# Shaping a nanobody against an allophanate hydrolase-related protein

The nanobody covered a surface made of strands, neighbouring loops and a helical stretch near the C terminus of its target, an allophanate hydrolase-related protein from Propionibacteriaceae. All structures and outcomes here came from computation, with nothing measured by experiment.

Target sequence: MGETSPDVEVAVVGAHLSGMPLNHQLVEAEASLVVRSHTAPRYRLFDLGLEPARPGLVRDVANGTVIEVEVWALSEAAFGRFVNLLASPLAMGHIELTDGRWVNGFVCEPYALGSATDISSCGGWRRYVSQGAVHK

Starting nanobody: EVKLVESGGGLVQPGGSLRLSCAASGSSSRMRIMGWYRQTPGKQRDLVADIDLGGLAYYGDSVKGRFTISRDNTKNTVYLQMNSLKPEDTAVYYCYGISEDNQLYWGQGTQVTVSS

Computed backbone of the complex, before any changes:
């Protein structure tokens, strides 16, 4: 009976979004979509130039914008396994949502930003990819 | 202050069509991105479609091929042409916009009901 705690929520901004190539990792972890939302207007999004293509999200209070996110819920065990799949430059942090909540979410280590392309004006990874700037 | 005003909702039979519009007005009302979310009772809002200043559109999987989004930048207005409507498309449709100064705005919503 001790496993009645609420699921852990994670905000995703890139390859794990619904319809994107790594979303299957959330589905396979039996995660469920809670809400489609946006960050507070304090974030920048970068194309990191990685294979497979993935963005980096960074907090920037002065120059940030609103970035599309999805919040997914999964068990603590599944969350731990999901975090274990992360590779540099991605890391788990907390993301401020437009409603003022802070949720677990993928953020980007600063070393990767030097050669990355700022794509914040696109408003989100789905829109950026649909522009044809990222090959499949 | 920016205001988004939706219009065009209503009752339609399955297989029918509706056209929604949403106009942005007020100071600083130019929108980098405009689009639509929808919400059914007891469910979260889902992205339906959005479009940027250059006309690049994105569609949710459930509406792709049936809905077409477009915008008139001189009127700060976005349109959603909804064809081949299904009962599952019944929802309150909310216009949204992201302004040039990076603020998120929502309309008050318009009801679309698809029923025989």

Residues are numbered sequentially along each chain, without an antibody numbering scheme. Each variant was made from the working design, the best one up to that point, and compared with it. A change was carried forward only if it improved on that design.

## 1. L104Y

Leu104, in the binder's CDR3, rested against the target's His38. Changing it to tyrosine was predicted to diminish binding sharply. The variant could not be placed reliably on the target, so its contacts were unknown. The larger, stiffer ring may have fitted poorly in the space that leucine filled.

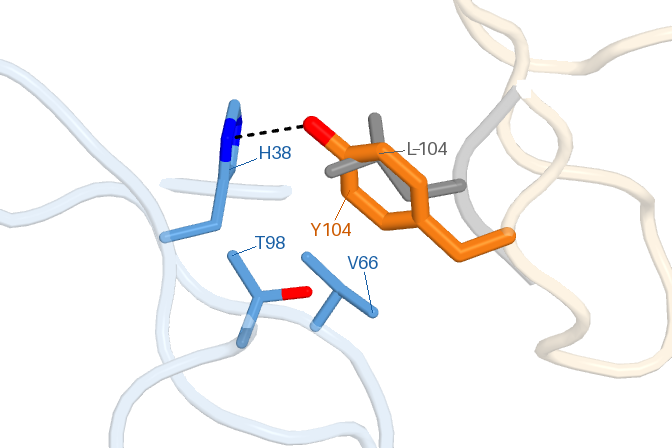
L104Y near His38, Val66 and Thr98, with the old side chain in gray, the new one in orange and the target's residues in blue. Here and below, any dashes link polar atoms that lie close in one sampled model; a bond that most other predictions lack is treated as absent in the text.

## 2. Y58R

Tyr58 in CDR2 lay against the target's Arg126 and formed a hydrogen bond with it. With arginine in its place, the variant scored far below the working design. No dependable arrangement of the complex emerged, but repulsion is a plausible cause, since the change brought a positive charge toward a target arginine.

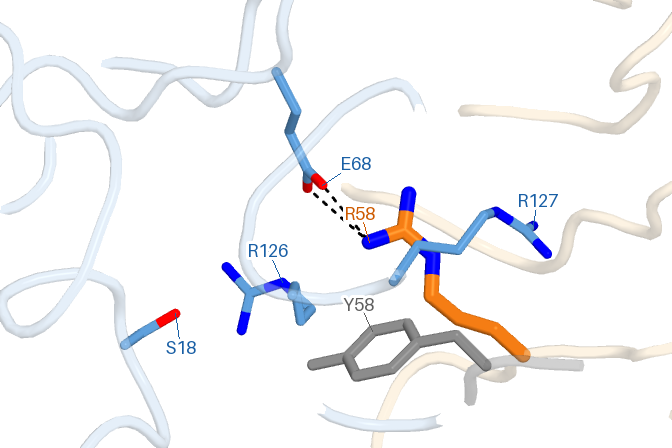
Y58R with the target's Ser18, Glu68, Arg126 and Arg127.

## 3. R32L

Arg32 in CDR1 hydrogen-bonded to the target's Thr65 and to the backbone of Ser121, while also leaning on that serine. When it became leucine, computed binding went down steeply, and the nanobody's position became uncertain. Leucine is shorter and its side chain cannot form hydrogen bonds, so it probably left this polar patch without a suitable partner.

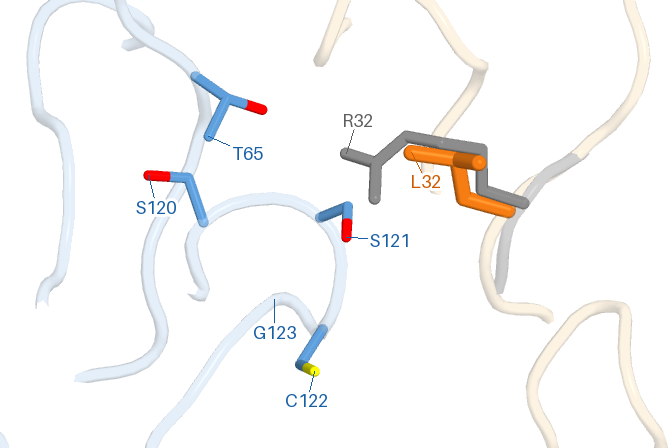
R32L, overlaid on the earlier design's pose, with the target's Thr65 and Ser120 to Gly123.

## 4. D50Y

Asp50 in CDR2 formed a salt bridge with the target's Arg127. Tyrosine at this position was expected to reduce affinity greatly. The modelled complex was too uncertain to show new contacts. A neutral ring cannot keep a salt bridge, and its bulk may also have crowded a site suited to a short acid.

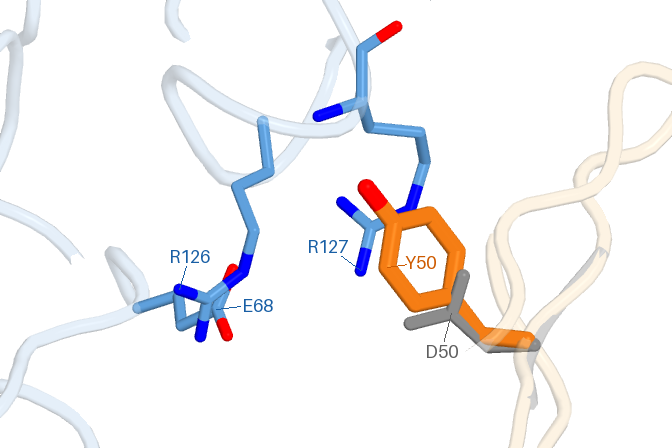
D50Y, overlaid on the earlier design's pose, with the target's Glu68, Arg126 and Arg127.

## 5. D52F

Asp52 in CDR2 only grazed the target's Gln131. The variant with phenylalanine here scored below the working design and had no well-defined binding mode. So faint an original contact did not explain the loss, although the aspartate's negative charge may have been useful near the target's Arg127.

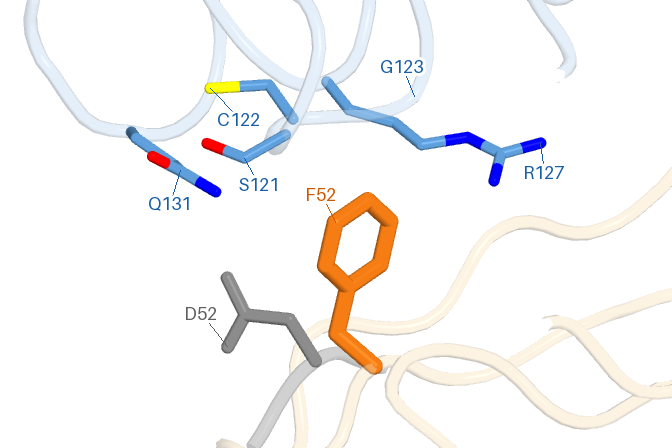
D52F with the target's Ser121, Cys122, Gly123, Arg127 and Gln131.

## 6. I98R

Ile98 in CDR3 made a hydrophobic contact with the target's Val66. Replacing it with arginine was predicted to diminish binding severely. The resulting geometry could not be trusted. A long, charged side chain was probably a poor partner for valine, which offers nothing to replace the water that a charge sheds on burial.

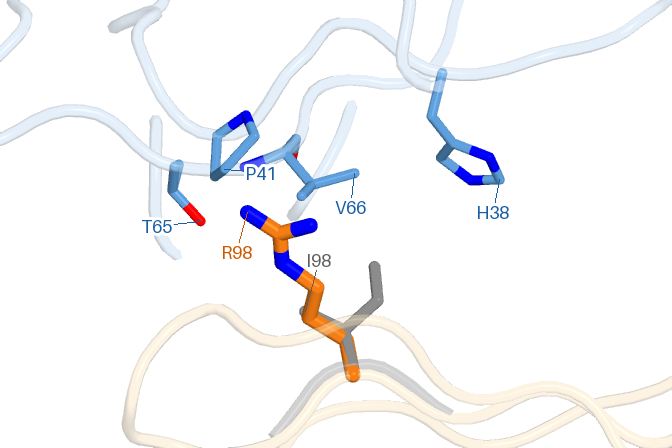
I98R, superimposed on the earlier design's pose, with the target's His38, Pro41, Thr65 and Val66.

## 7. D50E

The binder's Asp50, still paired with the target's Arg127, was changed to glutamate. Computed binding went down, though less than it had with tyrosine. Whether the salt bridge survived was unclear, because the placement was unreliable. Together, the two variants suggested that both charge and reach mattered: glutamate kept the charge, but its extra methylene may have pushed the carboxylate out of position.

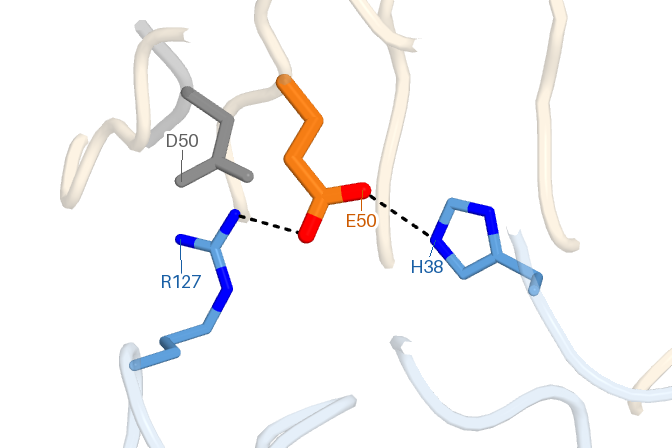
D50E with the target's His38 and Arg127.

## 8. D52H

The binder's Asp52, in marginal contact with the target's Gln131, became histidine. This variant scored far below the working design, and its interface was left unresolved. Like phenylalanine, histidine replaced a small acid with a ring, so lost charge or added bulk could account for both results. The contacts did not reveal why histidine cost more.

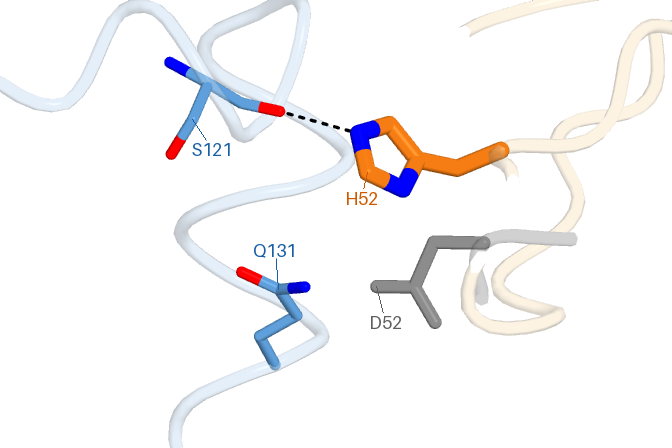
D52H with the target's Ser121 and Gln131.

## 9. L104P

Proline replaced the binder's Leu104, which lay against the target's His38. The change was expected to reduce affinity substantially, and it yielded no credible model of the complex. Proline restricts the backbone and lacks an amide hydrogen, so it may have distorted CDR3. Taken with the tyrosine result, this pointed to a preference for leucine's size and flexibility.

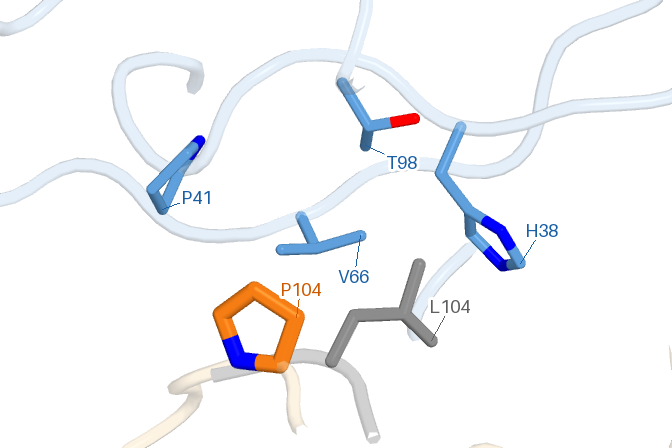
L104P with the target's His38, Pro41, Val66 and Thr98.

## 10. Y58G

The binder's Tyr58 was changed to glycine, removing the side chain that touched and hydrogen-bonded to the target's Arg126. This was predicted to boost binding, and the variant became the working design.

Gly58 had no consistent contact with the target, but the framework residue Leu47 now met the target's Glu68. Removing the ring may have let the nanobody settle into a better fit. Since tyrosine's contacts proved dispensable, the earlier loss with arginine probably reflected the charge or shape that it introduced.

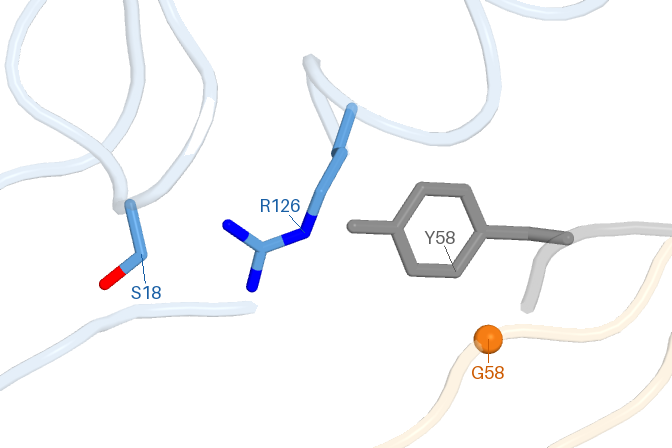
Y58G with the target's Ser18 and Arg126.

## 11. L56G

Leu56 in CDR2 lay against the target's Arg127 and Ser130, and its backbone hydrogen-bonded to Arg127. With glycine here, the variant scored below the working design. The backbone hydrogen bond remained while the side-chain packing disappeared, which suggested that this packing helped in the interface as it then stood.

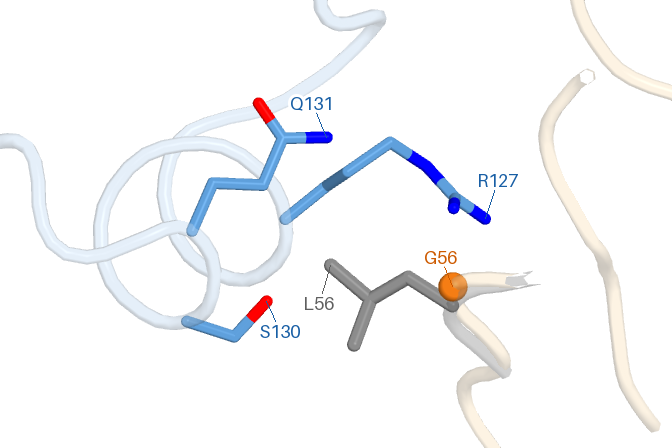
L56G with the target's Arg127, Ser130 and Gln131.

## 12. I51D

Ile51 in CDR2 made only a glancing contact with the target's Arg127. On its change to aspartate, computed binding went down. The model was too uncertain to establish any salt bridge. This isoleucine usually points into a nanobody's own core, so a charge there may have disturbed the support for CDR2.

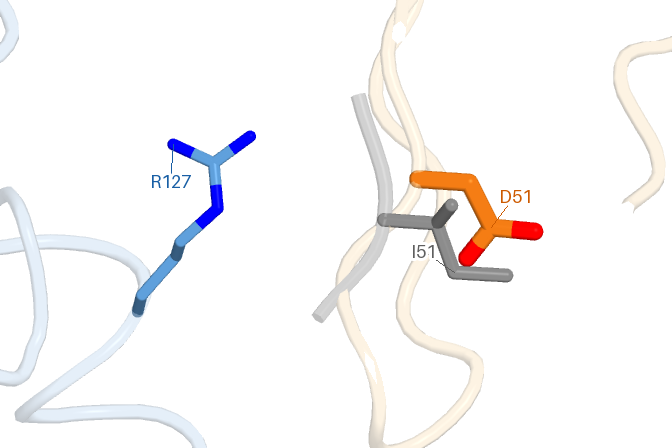
I51D with the target's Arg127.

## 13. N102W

Asn102 in CDR3 sat against the target's Thr65 and hydrogen-bonded to it through its own backbone. Tryptophan here was predicted to diminish binding strongly. The nanobody had no convincing position on the target, perhaps because the large indole kept CDR3 from approaching the target loop.

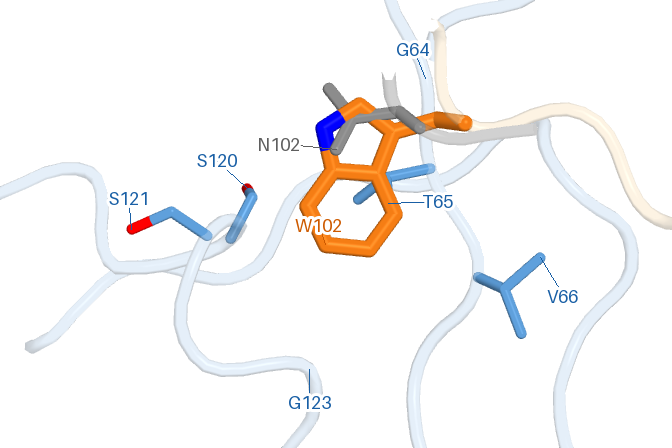
N102W with the target's Gly64, Thr65, Val66, Ser120, Ser121 and Gly123.

## 14. I33E

Ile33 in CDR1 only brushed the target's Cys122, Gly123 and Arg127. Changing it to glutamate was expected to enhance affinity, and I33E joined Y58G in the working design.

Glu33 lay along the target's Arg127, formed a salt bridge with it and hydrogen-bonded to His38. The likely benefit was that an underused hydrophobic side chain gave way to one that complemented its polar neighbours. Contacts also shifted elsewhere. The binder's Gln44 gained a hydrogen bond to the target's Glu9 and contact with Arg101, and the binder's Asp46 met the target's Val35. Meanwhile, the binder's Arg32 lost its bond to the Ser121 backbone, and Leu47 parted from Glu68. Some of the gain may therefore have come from a wider adjustment.

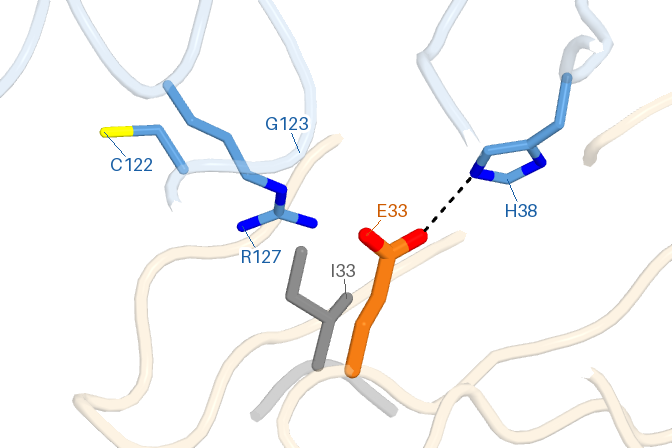
I33E with the target's His38, Cys122, Gly123 and Arg127.

## 15. Y96D

Tyr96 in CDR3 pressed against the target's His38. The variant carrying aspartate instead scored far below the working design, with no interface clear enough to interpret. Aspartate probably could not replace the ring's broad packing surface, and its charge may have been unwelcome with the binder's Glu33 already engaging that histidine.

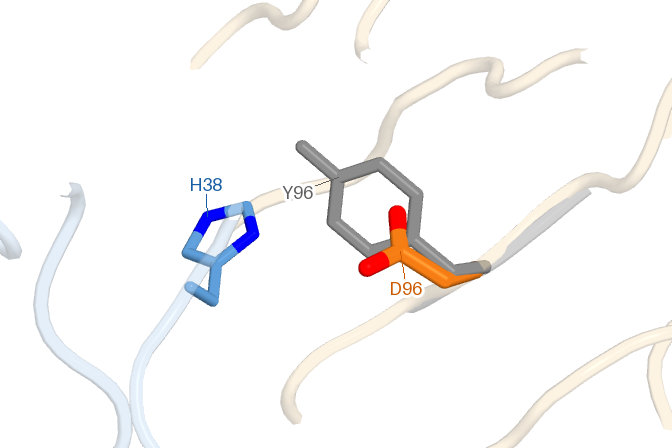
Y96D, overlaid on the earlier design's pose, with the target's His38.

## 16. L56G

The binder's Leu56 was again changed to glycine, now in the presence of Glu33. The leucine still touched the target's Arg127 and Ser130, with a backbone hydrogen bond to Arg127. Computed binding stayed about the same, and the working design kept leucine.

As before, Gly56 retained only the backbone bond, so the local contacts did not explain the different outcome. Possibly Glu33's hold on Arg127 had made the leucine's packing less important. The cost of a change can depend on the rest of the interface.

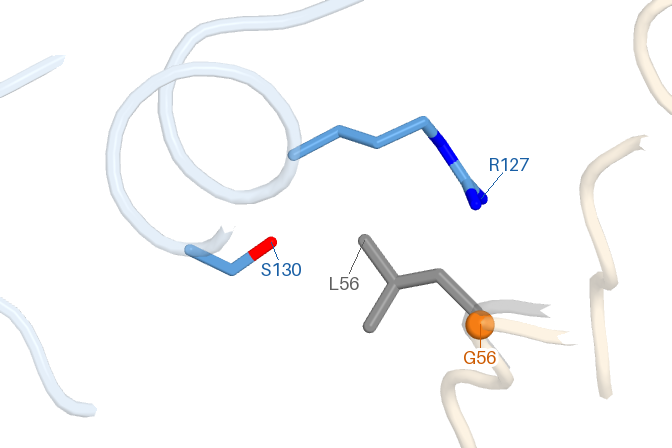
L56G with the target's Arg127 and Ser130.

## 17. N102S

The binder's Asn102, which touched and hydrogen-bonded to the target's Thr65, was changed to serine. This was predicted to boost binding, and the change was carried forward. Ser102 made the same kinds of contact with Thr65, so no new interaction accounted for the gain. Given the loss with tryptophan, a smaller polar side chain may simply have fitted more easily against this loop.

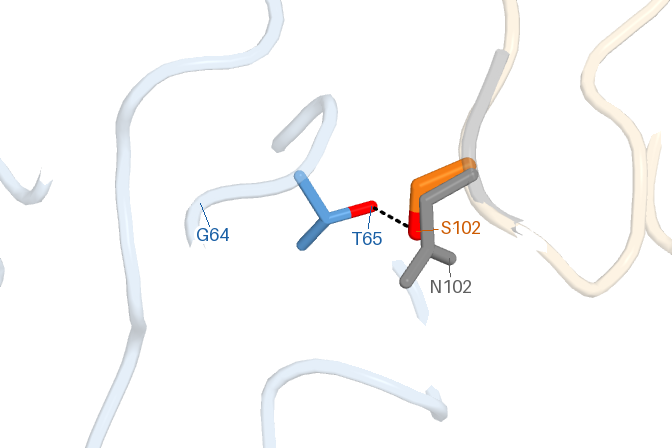
N102S with the target's Gly64 and Thr65.

## 18. R32Y

The binder's Arg32 now hydrogen-bonded to the target's Thr65 and the backbone of Val66. Substituting tyrosine was expected to reduce affinity greatly, so arginine stayed. The variant's contacts could not be assigned with confidence. Since neither leucine nor tyrosine served here, the site probably favored arginine's flexible reach and hydrogen-bond donors.

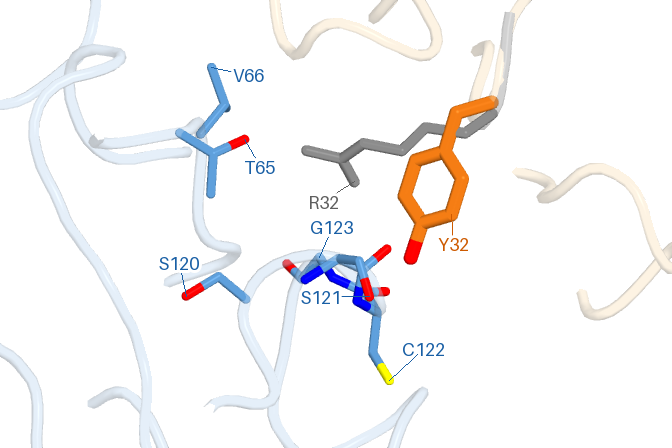
R32Y, superimposed on the earlier design's pose, with the target's Thr65, Val66 and Ser120 to Gly123.

## The resulting design

The best design overall carried I33E+Y58G+N102S. It scored far above the starting nanobody, and its interface was predicted with moderate confidence.

Final sequence: EVKLVESGGGLVQPGGSLRLSCAASGSSSRMREMGWYRQTPGKQRDLVADIDLGGLAGYGDSVKGRFTISRDNTKNTVYLQMNSLKPEDTAVYYCYGISEDSQLYWGQGTQVTVSS

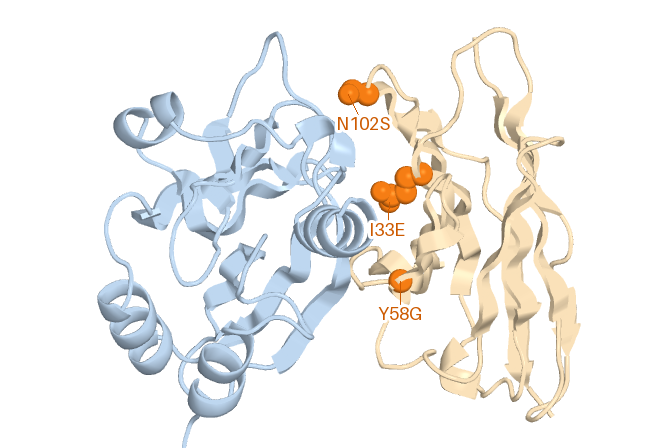
The whole final complex, with the target in pale blue, the binder in pale orange and the side chains that differ from the start as orange spheres.

## What this target wants from a binder

The predictions favored acidic side chains facing the target's arginines. In the final model, the binder's Glu33, Asp50 and Asp52 all formed salt bridges with Arg127, and Asp50 also paired with Arg36 and Arg126, despite lying near the like charge of Glu68. Placement mattered: aspartate was preferred to glutamate at binder position 50, and adding an acid at 51 or 96 lowered computed binding.

Along the target's Thr65 and Val66, the predictions favored a long hydrogen-bond donor at binder position 32, a small polar residue at 102 and aliphatic side chains at 98 and 104. Ile98 and Leu104 both ended up against Val66, with Leu104 also reaching Thr98. The target's His38 was met by the binder's aromatic Tyr96 and by framework residues Tyr37 and Leu47, while Gln44 and Asp46 extended the interface across the target's strands. Those framework positions were never varied, so their preferences remained untested.

At binder position 58, glycine was favored over tyrosine despite making no steady contact. At 56, leucine was the safer choice, although the backbone hydrogen bond survived without it. The predictions argued against arginine at 58 or 98, proline at 104, leucine at 32, and the bulky rings tried at 32, 50, 52, 102 and 104.